Mutating an antibody Fv against CutA1

The target is CutA1, a divalent ion tolerance protein: MAGEFSVAFVTVPSMHSAKDIARGLVEGRLAACVNIIPNLRSIYIWQGEIQEDAELLLLIKTRTSRVPDMTEYVKEKHPFDLCEVIATPIESGNAPYLNWIGESVPALNPNKNMKNIENQSDSYNGQNAEIDN

The starting antibody, numbered sequentially along each chain, is: VH: EVQLQESGPSLVKPSQTLSLTCSVTGDSITSDDWSWIRKFPGNKLEYMGYISSDGKTYYHPSLKSRISITRDTSKNQYYLQLNSVTTEDTATYYCARLDENYWGQGTSVTVSS VL: DIVLTQSPATLSVTPGDSVSLSCRASQSVYIFLHWYQQKSHESPRLLIKYADIRLSGIPSRFSGSGSGTDFTLSINSVETEDFGMYFCQQAFKNGRTFGGGTKLEIK

The two are predicted to dock like this:
């Protein structure tokens, strides 16, 4: 079952694109954190030929319900017309960190019926709370 | 502190190329993205485009057939070229760092015969 | 392209009044909306980024609110130094378009 929070993965061709997208996602509250992992090698077959590209990986921590909005932002800013954005729910994590993701990335149009996860009381609320991934 | 200063002609004839320079001090132009914005008579602002830290450019679609943004990293300068100008290109031109509140003072350019 | 419609075009007030300036986007820009001030003979000055984050050095009488398509810049107790042009800018799409501006002037 999908958890309330997700990890998403995006490949980008340059550090400029990585920083531009990562900063926009965090400042636009579409992600709590984006790790930029350099020196990625992408190997695949296309039209019968082995391809090898140098890329970077964005590791994105966000609220699962915001993955569609996060994906839309990445598609707008990504240098490729068809970019890859894949996500998987976080099965488990330590509660203070998961709560911090939730405070960093608000839900849109919250359902009045019930929240899926009760936030803990105050401490990891908001922004640069000394959490460094 | 980052400082930006525009320079170039204040008068350009129609059909010619407008060429402007932005001189940057206090930061390397290879460490951020640098933009050109213009303000028309009547107080309308237009975002023209930018050159990125790695030298790639974005141009506003309305200008992309006429605009060129380049840089010289050894001089820590970046440039605007706008081809085939008309009187509608009369404006104050600003250079600015993309995501920060650092702007040049602006340079007034009139396109007139 | 995203069109930003600012209203009113002109707002005439007396120092001490509180005012609200509106910016409406033709499609959602989420919170990727910035507010600039430009006084006569000066360069634009960023006041508010991402709808509601006031930049360092900006007086607390300025505040921003909104998300999606409807955004507001509020100025509590306008001071004489506040008169000038105010622009919103969307930063969701690469065009980074500006609104048409609101002129804040003394009554």
């Amino acid at each position: 079952m999908a958890g309330e929070f997700s990890v998403a993965f995006v490949t980008v061709p340059s550090m400029h694109s990585a920083k531009d997208i990562a900063r926009g996602l965090v400042e636009g509250r579409l992600a709590a954190c984006v790790n930029i992992i350099p020196n990625l090698r992408s190997i695949y077959i296309w039209q019968g030929e082995i391809q090898e590209d140098a890329e970077l990986l964005l590791l994105i921590k966000t609220r699962t319900s915001r993955v569609p909005d996060m994906t839309e932002y990445v598609k707008e800013k990504h240098p490729f017309d068809l970019c890859e954005v894949i996500a998987t729910p976080i099965e488990s994590g330590n509660a203070p960190y998961l709560n911090w993701i939730g405070e960093s990335v608000p839900a849109l149009n919250p359902n009045k019926n019930m929240k899926n996860i009760e936030n803990q009381s105050d401490s990891y609320n908001g922004q640069n709370a000394e959490i460094d991934n | 502190e980052v400082q930006l200063q525009e320079s170039g002609p204040s008068l350009v004839k129609p059909s010619q190329t407008l060429s402007l320079t932005c001189s940057v001090t206090g930061d390397s132009i290879t460490s951020d993205d640098w933009s050109w914005i213009r303000k028309f008579p009547g107080n309308k602002l237009e975002y023209m485009g930018y050159i990125s830290s790695d030298g790639k450019t974005y141009y506003h679609p309305s200008l992309k057939s006429r605009i060129s943004i380049t840089r010289d990293t050894s001089k820590n300068q970046y440039y605007l070229q706008l081809n085939s100008v008309t009187t509608e290109d009369t404006a104050t031109y600003y250079c600015a760092r993309l995501d920060e509140n650092y702007w040049g003072q602006g340079t007034s350019v009139t396109v007139s015969s | 392209d995203i069109v930003l419609t600012q209203s009113p075009a002109t707002l005439s007030v007396t120092p001490g009044d509180s005012v609200s300036l509106s910016c409406r986007a033709s499609q959602s820009v989420y919170i990727f909306l910035h507010w600039y001030q430009q006084k006569s003979h000066e360069s634009p000055r960023l006041l508010i980024k991402y709808a509601d984050i006031r930049l360092s050095g900006i007086p607390s009488r300025f505040s921003g609110s909104g998300s999606g398509t409807d955004f507001t810049l509020s100025i509590n107790s306008v001071e004489t130094e506040d008169f000038g042009m105010y622009f919103c800018q969307q930063a969701f799409k690469n065009g980074r378009t500006f609104g048409g501006g609101t002129k804040l002037e003394i009554k």

All structures and outcomes here are computed predictions, unconfirmed by experiment.

Q: VL Tyr30 hydrogen-bonds to target Asp69, and VL Asn94 to target Lys77. Is the VL p.Tyr30His/p.Asn94Lys mutant predicted to bind more strongly than the starting design?

A: Yes, and it becomes the running best. In a shifted pose, VL His30 touches target Asp69 and hydrogen-bonds to Glu72, while VL Lys94 rests against target Lys77. Either mutation could be responsible.

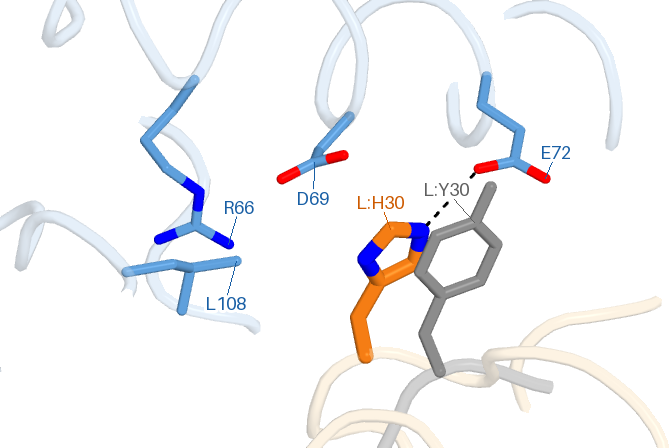
VL p.Tyr30His near target Asp69 and Glu72, with the old side chain gray, the new one orange and the target blue. Throughout, dashed lines are the polar contacts of just the one model drawn; the text goes by what most predictions agree on, which may be fewer bonds.

Q: VL Phe92 lies against target Glu72 and Tyr73. Does VL p.Phe92Tyr improve predicted binding?

A: No, it makes it worse. The tyrosine hydrogen-bonds to target Glu72, but VL His30 loses its own bond there, among other changes. The added hydroxyl may compete with an existing interaction.

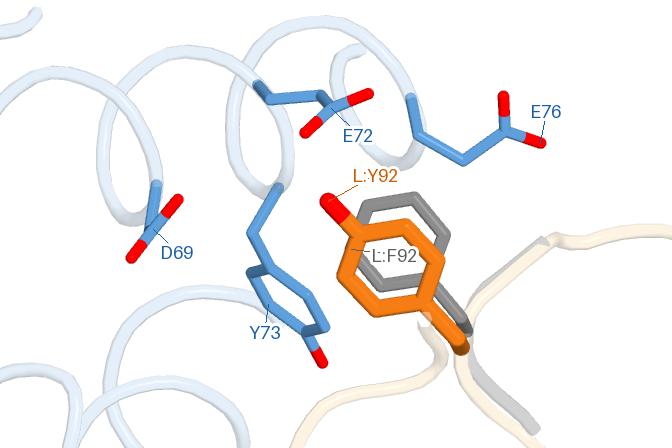
VL p.Phe92Tyr beside target Glu72 and Tyr73.

Q: VL Phe32 nestles among target Gly24, Gly28, Leu30 and Tyr73, while VL Gly95 makes no lasting contact. With VL p.Phe32Tyr/p.Gly95Asn, would the modelled complex be more or less stable?

A: About equally stable, so neither mutation is kept. VL Tyr32 preserves the packing and hydrogen-bonds to the backbone of target Gly24, while VL Asn95 stays uninvolved. VL Arg96 approaches target Lys77, and their repulsion may offset any gain.

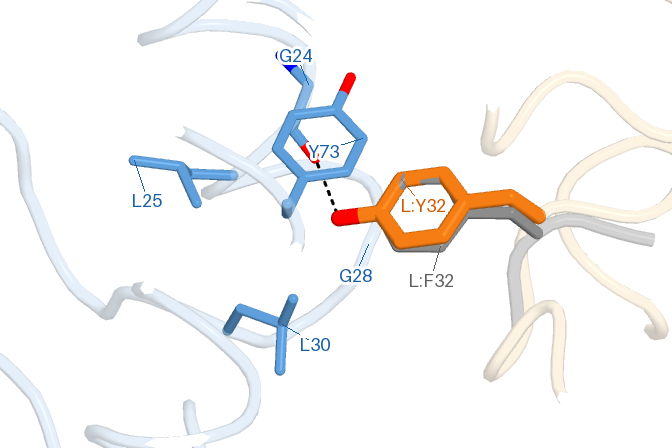
VL p.Phe32Tyr among target Gly24, Gly28, Leu30 and Tyr73.

Q: VL His30 contacts target Asp69 and Glu72, and VL Phe32 covers the patch around target Leu30. Is VL p.His30Tyr/p.Phe32Thr a stronger predicted binder than the running best?

A: No, far weaker, with no reliable placement on the target. The starting design tolerates VL Tyr30, so suspicion falls on threonine, probably too small to replace the ring.

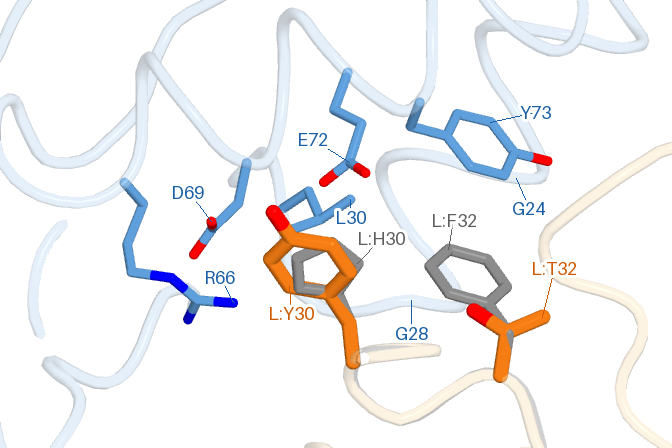
VL p.His30Tyr/p.Phe32Thr overlaid on the earlier pose, near target Leu30, Asp69 and Tyr73.

Q: The VL Phe92 ring meets target Glu72 and Tyr73. Does VL p.Phe92Leu improve predicted binding?

A: No, it makes it much worse, and the binding position becomes uncertain. Leucine is also hydrophobic, which suggests that the ring's size and flat shape matter.

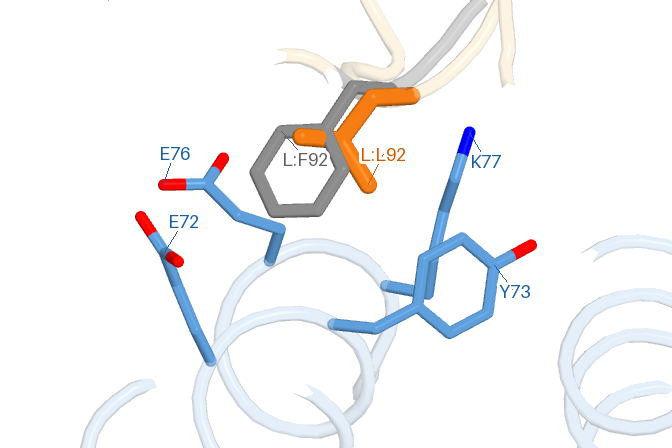
VL p.Phe92Leu overlaid on the earlier pose, beside target Glu72 and Tyr73.

Q: VL Tyr50 covers target Glu27 and Gly28 and hydrogen-bonds to Glu27 and Arg29, while VL Phe92 touches target Glu72 and Tyr73. Would VL p.Tyr50Asn/p.Phe92Leu make the modelled complex more or less stable?

A: Far less stable. The pose moves, VL Asn50 only grazes target Glu27 and Gly28, and VL Leu92 retains just target Tyr73. Lost aromatic packing is a likely cause, though the leucine is already very damaging alone.

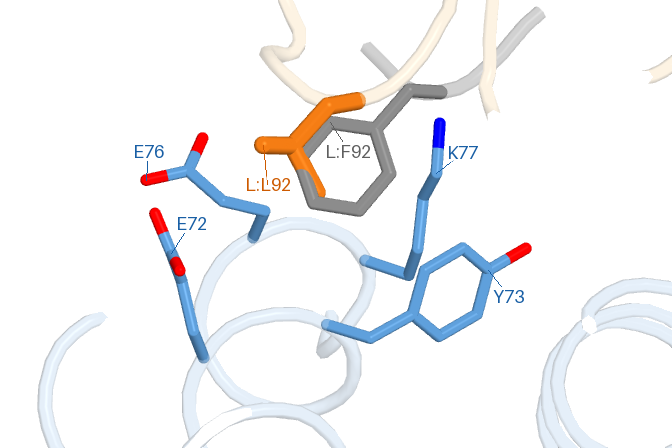
VL p.Phe92Leu near target Glu72, Tyr73 and Lys77.

Q: VL Phe32 and VL Tyr50 both press on the surface around target Gly28. Is VL p.Phe32Leu/p.Tyr50Asn expected to bind more strongly than the running best?

A: No, far more weakly, and no dependable pose emerges. Glycine leaves an exposed helix surface that broad rings may cover better than smaller side chains, but the two effects cannot be separated.

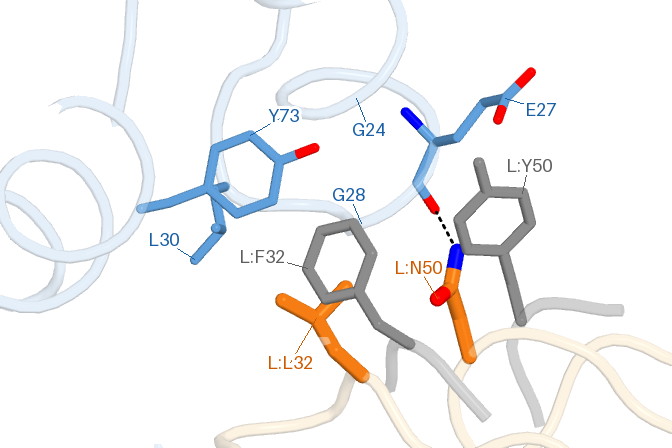
VL p.Phe32Leu/p.Tyr50Asn near target Gly24, Glu27 and Gly28.

Q: VL Asp52 forms a salt bridge with target Arg29. Does VL p.Asp52Trp improve predicted binding?

A: No, it makes it much worse, leaving the antibody without a clear placement. Tryptophan removes the charge pairing, and its bulk may also be hard to accommodate.

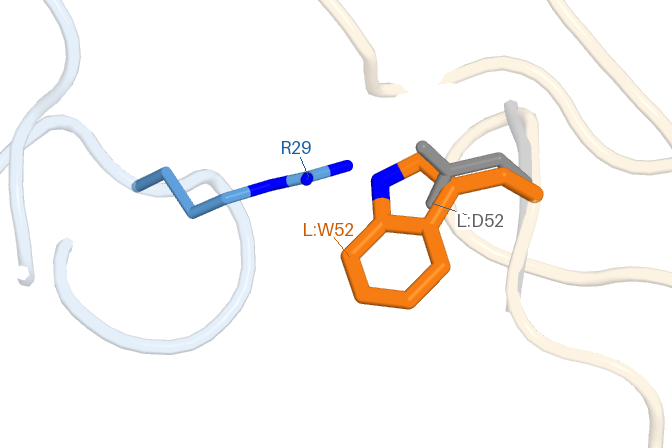
VL p.Asp52Trp overlaid on the earlier pose, beside target Arg29.

Q: VH Asp33 sits near the similarly charged target Asp20, and VL Ala91 makes a backbone hydrogen bond to target Lys77. With VH p.Asp33Lys/VL p.Ala91Glu, would the modelled complex be more or less stable?

A: Less stable. Yet salt bridges now join VH Lys33 to target Asp20 and VH Glu100 to target Arg23, and VL Glu91 keeps the backbone bond. The contacts do not explain the decline.

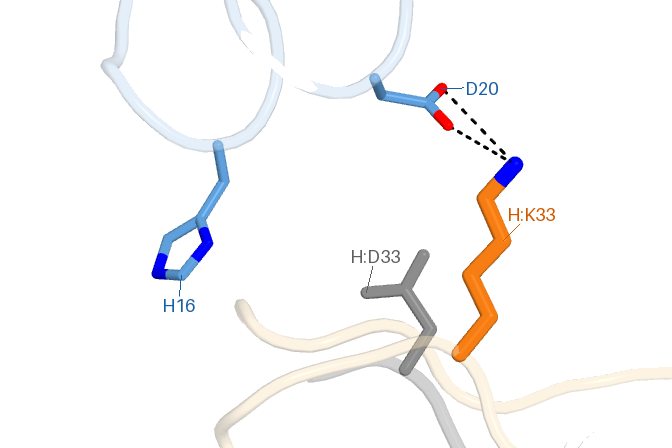
VH p.Asp33Lys near target His16 and Asp20.

Q: VH Asp33 faces target Asp20, and VH Ser53 hydrogen-bonds to target His16. Is VH p.Asp33His/p.Ser53Gly a stronger predicted binder than the running best?

A: Yes, and both mutations carry forward. The pose adjusts, with VH His33 against target Asp20 and the backbones of VH Gly53 and VH Asp32 bonding to target His16. VH Glu100 pairs with target Arg23. Replacing an acid beside target Asp20 may help, although VH Asp99 now approaches it and neither mutation is tested alone.

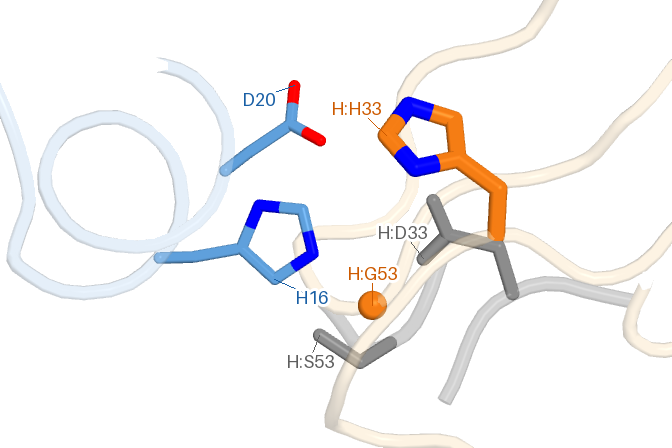
VH p.Asp33His/p.Ser53Gly near target His16 and Asp20.

Q: VH Asp54 leans on target His16. Does VH p.Asp54Leu improve predicted binding?

A: No, it makes it much worse. Leucine still touches target His16, but VL loses contacts with target Arg29 and Lys77. Replacing this small acid may unsettle the wider interface.

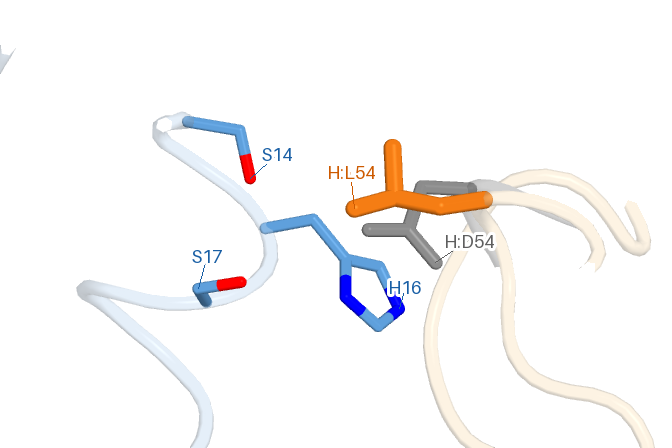
VH p.Asp54Leu near target Ser14, His16 and Ser17.

Q: VL Tyr50 engages target Glu27, Gly28 and Arg29. Would VL p.Tyr50Gln leave the modelled complex more or less stable?

A: Less stable. Glutamine still touches target Glu27 and keeps the backbone bond to Arg29. The missing hydrogen bond to target Glu27 and lost cover over Gly28 probably account for the difference.

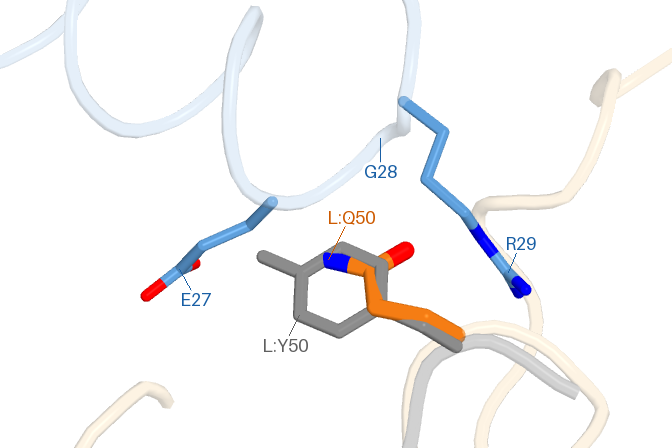
VL p.Tyr50Gln beside target Glu27, Gly28 and Arg29.

Q: VL Ile31 rests on target Gly28 and Arg29. Is VL p.Ile31Leu predicted to bind more strongly than the running best?

A: Yes, and it is kept. As the pose shifts, leucine stays on target Arg29 and trades Gly28 for Leu108. Branching farther from the backbone may let it reach this hydrophobic partner.

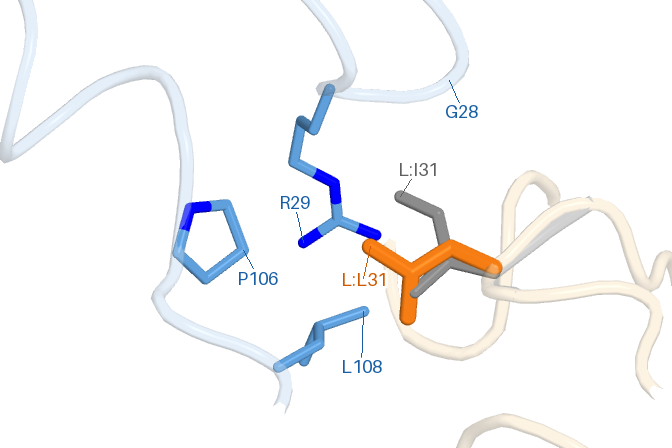
VL p.Ile31Leu near target Arg29 and Leu108, with the old binder overlaid on the new pose.

Q: VH Asp32 now only brushes target His16 and Arg23. Does VH p.Asp32Gly improve predicted binding?

A: No, it is roughly neutral and is not kept. The pose moves and glycine just skims target His16, suggesting that the old side chain contributes little.

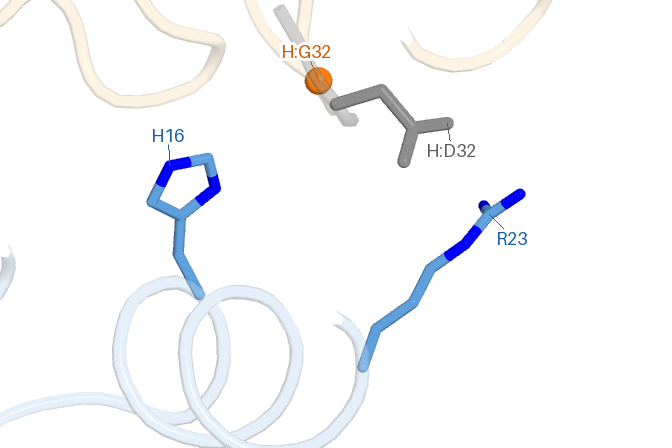
VH p.Asp32Gly near target His16 and Arg23.

Q: VH Asp54 touches target His16, and VL Phe92 touches target Glu72 and Tyr73. With VH p.Asp54Tyr/VL p.Phe92Tyr, would the modelled complex be more or less stable?

A: Far less stable. VH Tyr54 moves to target Ser14 and Pro79, while VL Tyr92 hydrogen-bonds to target Glu72 and the Asp69 backbone. The altered pose costs VH His33 its packing, and VL His30 and VL Tyr50 their bonds to target Glu72 and Glu27. These losses apparently outweigh the gains.

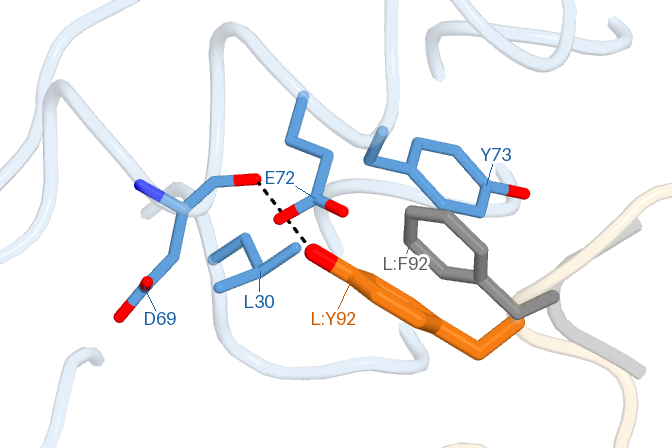
VL p.Phe92Tyr near target Asp69, Glu72 and Tyr73.

Q: VL Asp52 pairs with target Arg29. Is VL p.Asp52Tyr a stronger predicted binder than the running best?

A: No, weaker. In a shifted pose, tyrosine lies against target Met114 and Ile117, and VL Tyr50 loses its backbone bond to target Arg29. As with tryptophan, giving up the salt bridge seems costly.

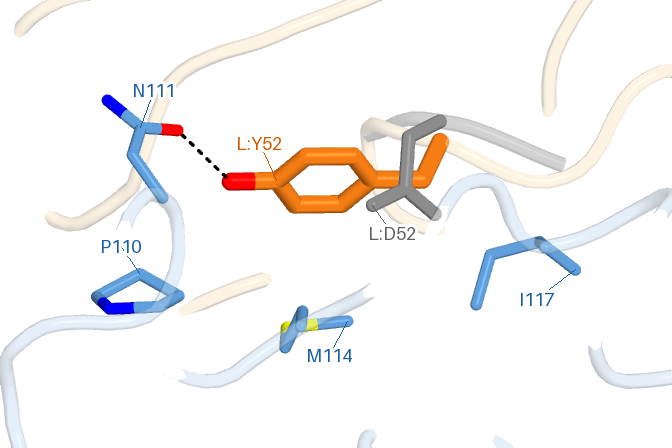
VL p.Asp52Tyr near target Met114 and Ile117, with the old binder overlaid on the new pose.

Q: VH Gly53 now scarcely reaches target His16, while VL His30 touches target Asp69 and bonds to Glu72. Does VH p.Gly53Tyr/VL p.His30Asp improve predicted binding?

A: No, it makes it worse. The pose changes, VH Tyr53 settles against target His16, and VL Asp30 forms salt bridges with target Arg66 and Lys112. Repulsion from target Asp69 and the lost Glu72 bond may be to blame, though the tyrosine could contribute.

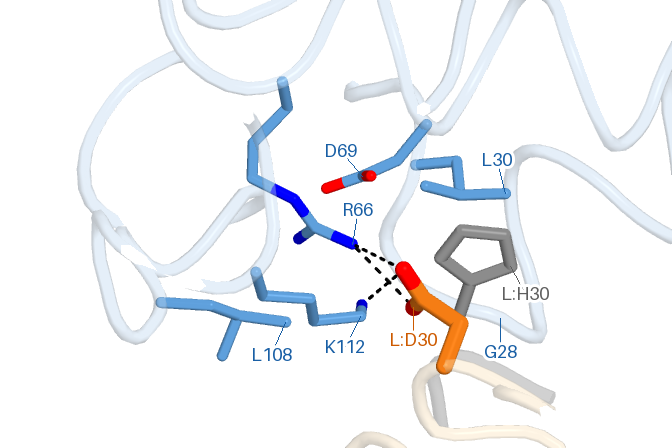
VL p.His30Asp near target Arg66, Asp69 and Lys112, with the old binder overlaid on the new pose.

The overall best design carries VH p.Asp33His/p.Ser53Gly and VL p.Tyr30His/p.Ile31Leu/p.Asn94Lys, and is predicted to bind far better than the start: VH: EVQLQESGPSLVKPSQTLSLTCSVTGDSITSDHWSWIRKFPGNKLEYMGYISGDGKTYYHPSLKSRISITRDTSKNQYYLQLNSVTTEDTATYYCARLDENYWGQGTSVTVSS VL: DIVLTQSPATLSVTPGDSVSLSCRASQSVHLFLHWYQQKSHESPRLLIKYADIRLSGIPSRFSGSGSGTDFTLSINSVETEDFGMYFCQQAFKKGRTFGGGTKLEIK

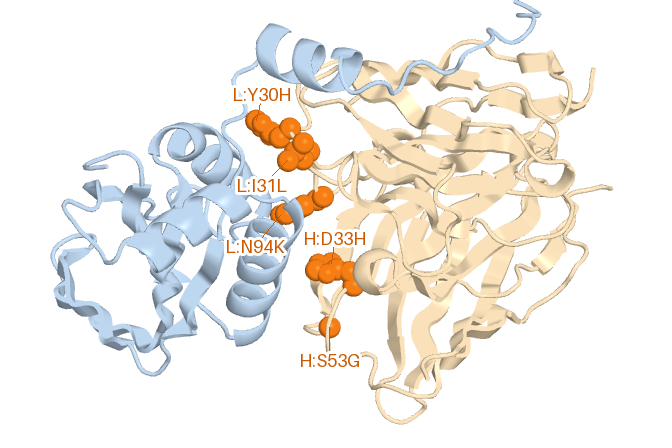
The whole final complex, with the target pale blue, the binder pale orange and side chains that differ from the start as orange spheres.

Against CutA1, the predictions favor an aromatic core: VL Phe92 against target Glu72 and Tyr73, VL Tyr50 over target Glu27 and Gly28, and phenylalanine, or perhaps tyrosine, at VL 32 on the patch around target Leu30. Around that core, they favor VL Leu31 reaching target Leu108, VL Asp52 pairing with target Arg29, and VH Asp54 beside target His16. Histidines at VL 30 and VH 33 appear to suit the target's acidic residues, although each succeeds alongside a partner mutation, VL Lys94 and VH Gly53 respectively. Salt bridges from VH Glu100 to target Arg23 and from VL Lys93 to target Glu76 also appear in the interface, but are not tested.

The predictions disfavor shrinking the core rings, adding a hydroxyl at VL 92, and replacing the aspartates at VL 52 or VH 54 with bulky uncharged residues. A new hydrogen bond or salt bridge is no assurance of a better design, especially when existing contacts are lost along the way.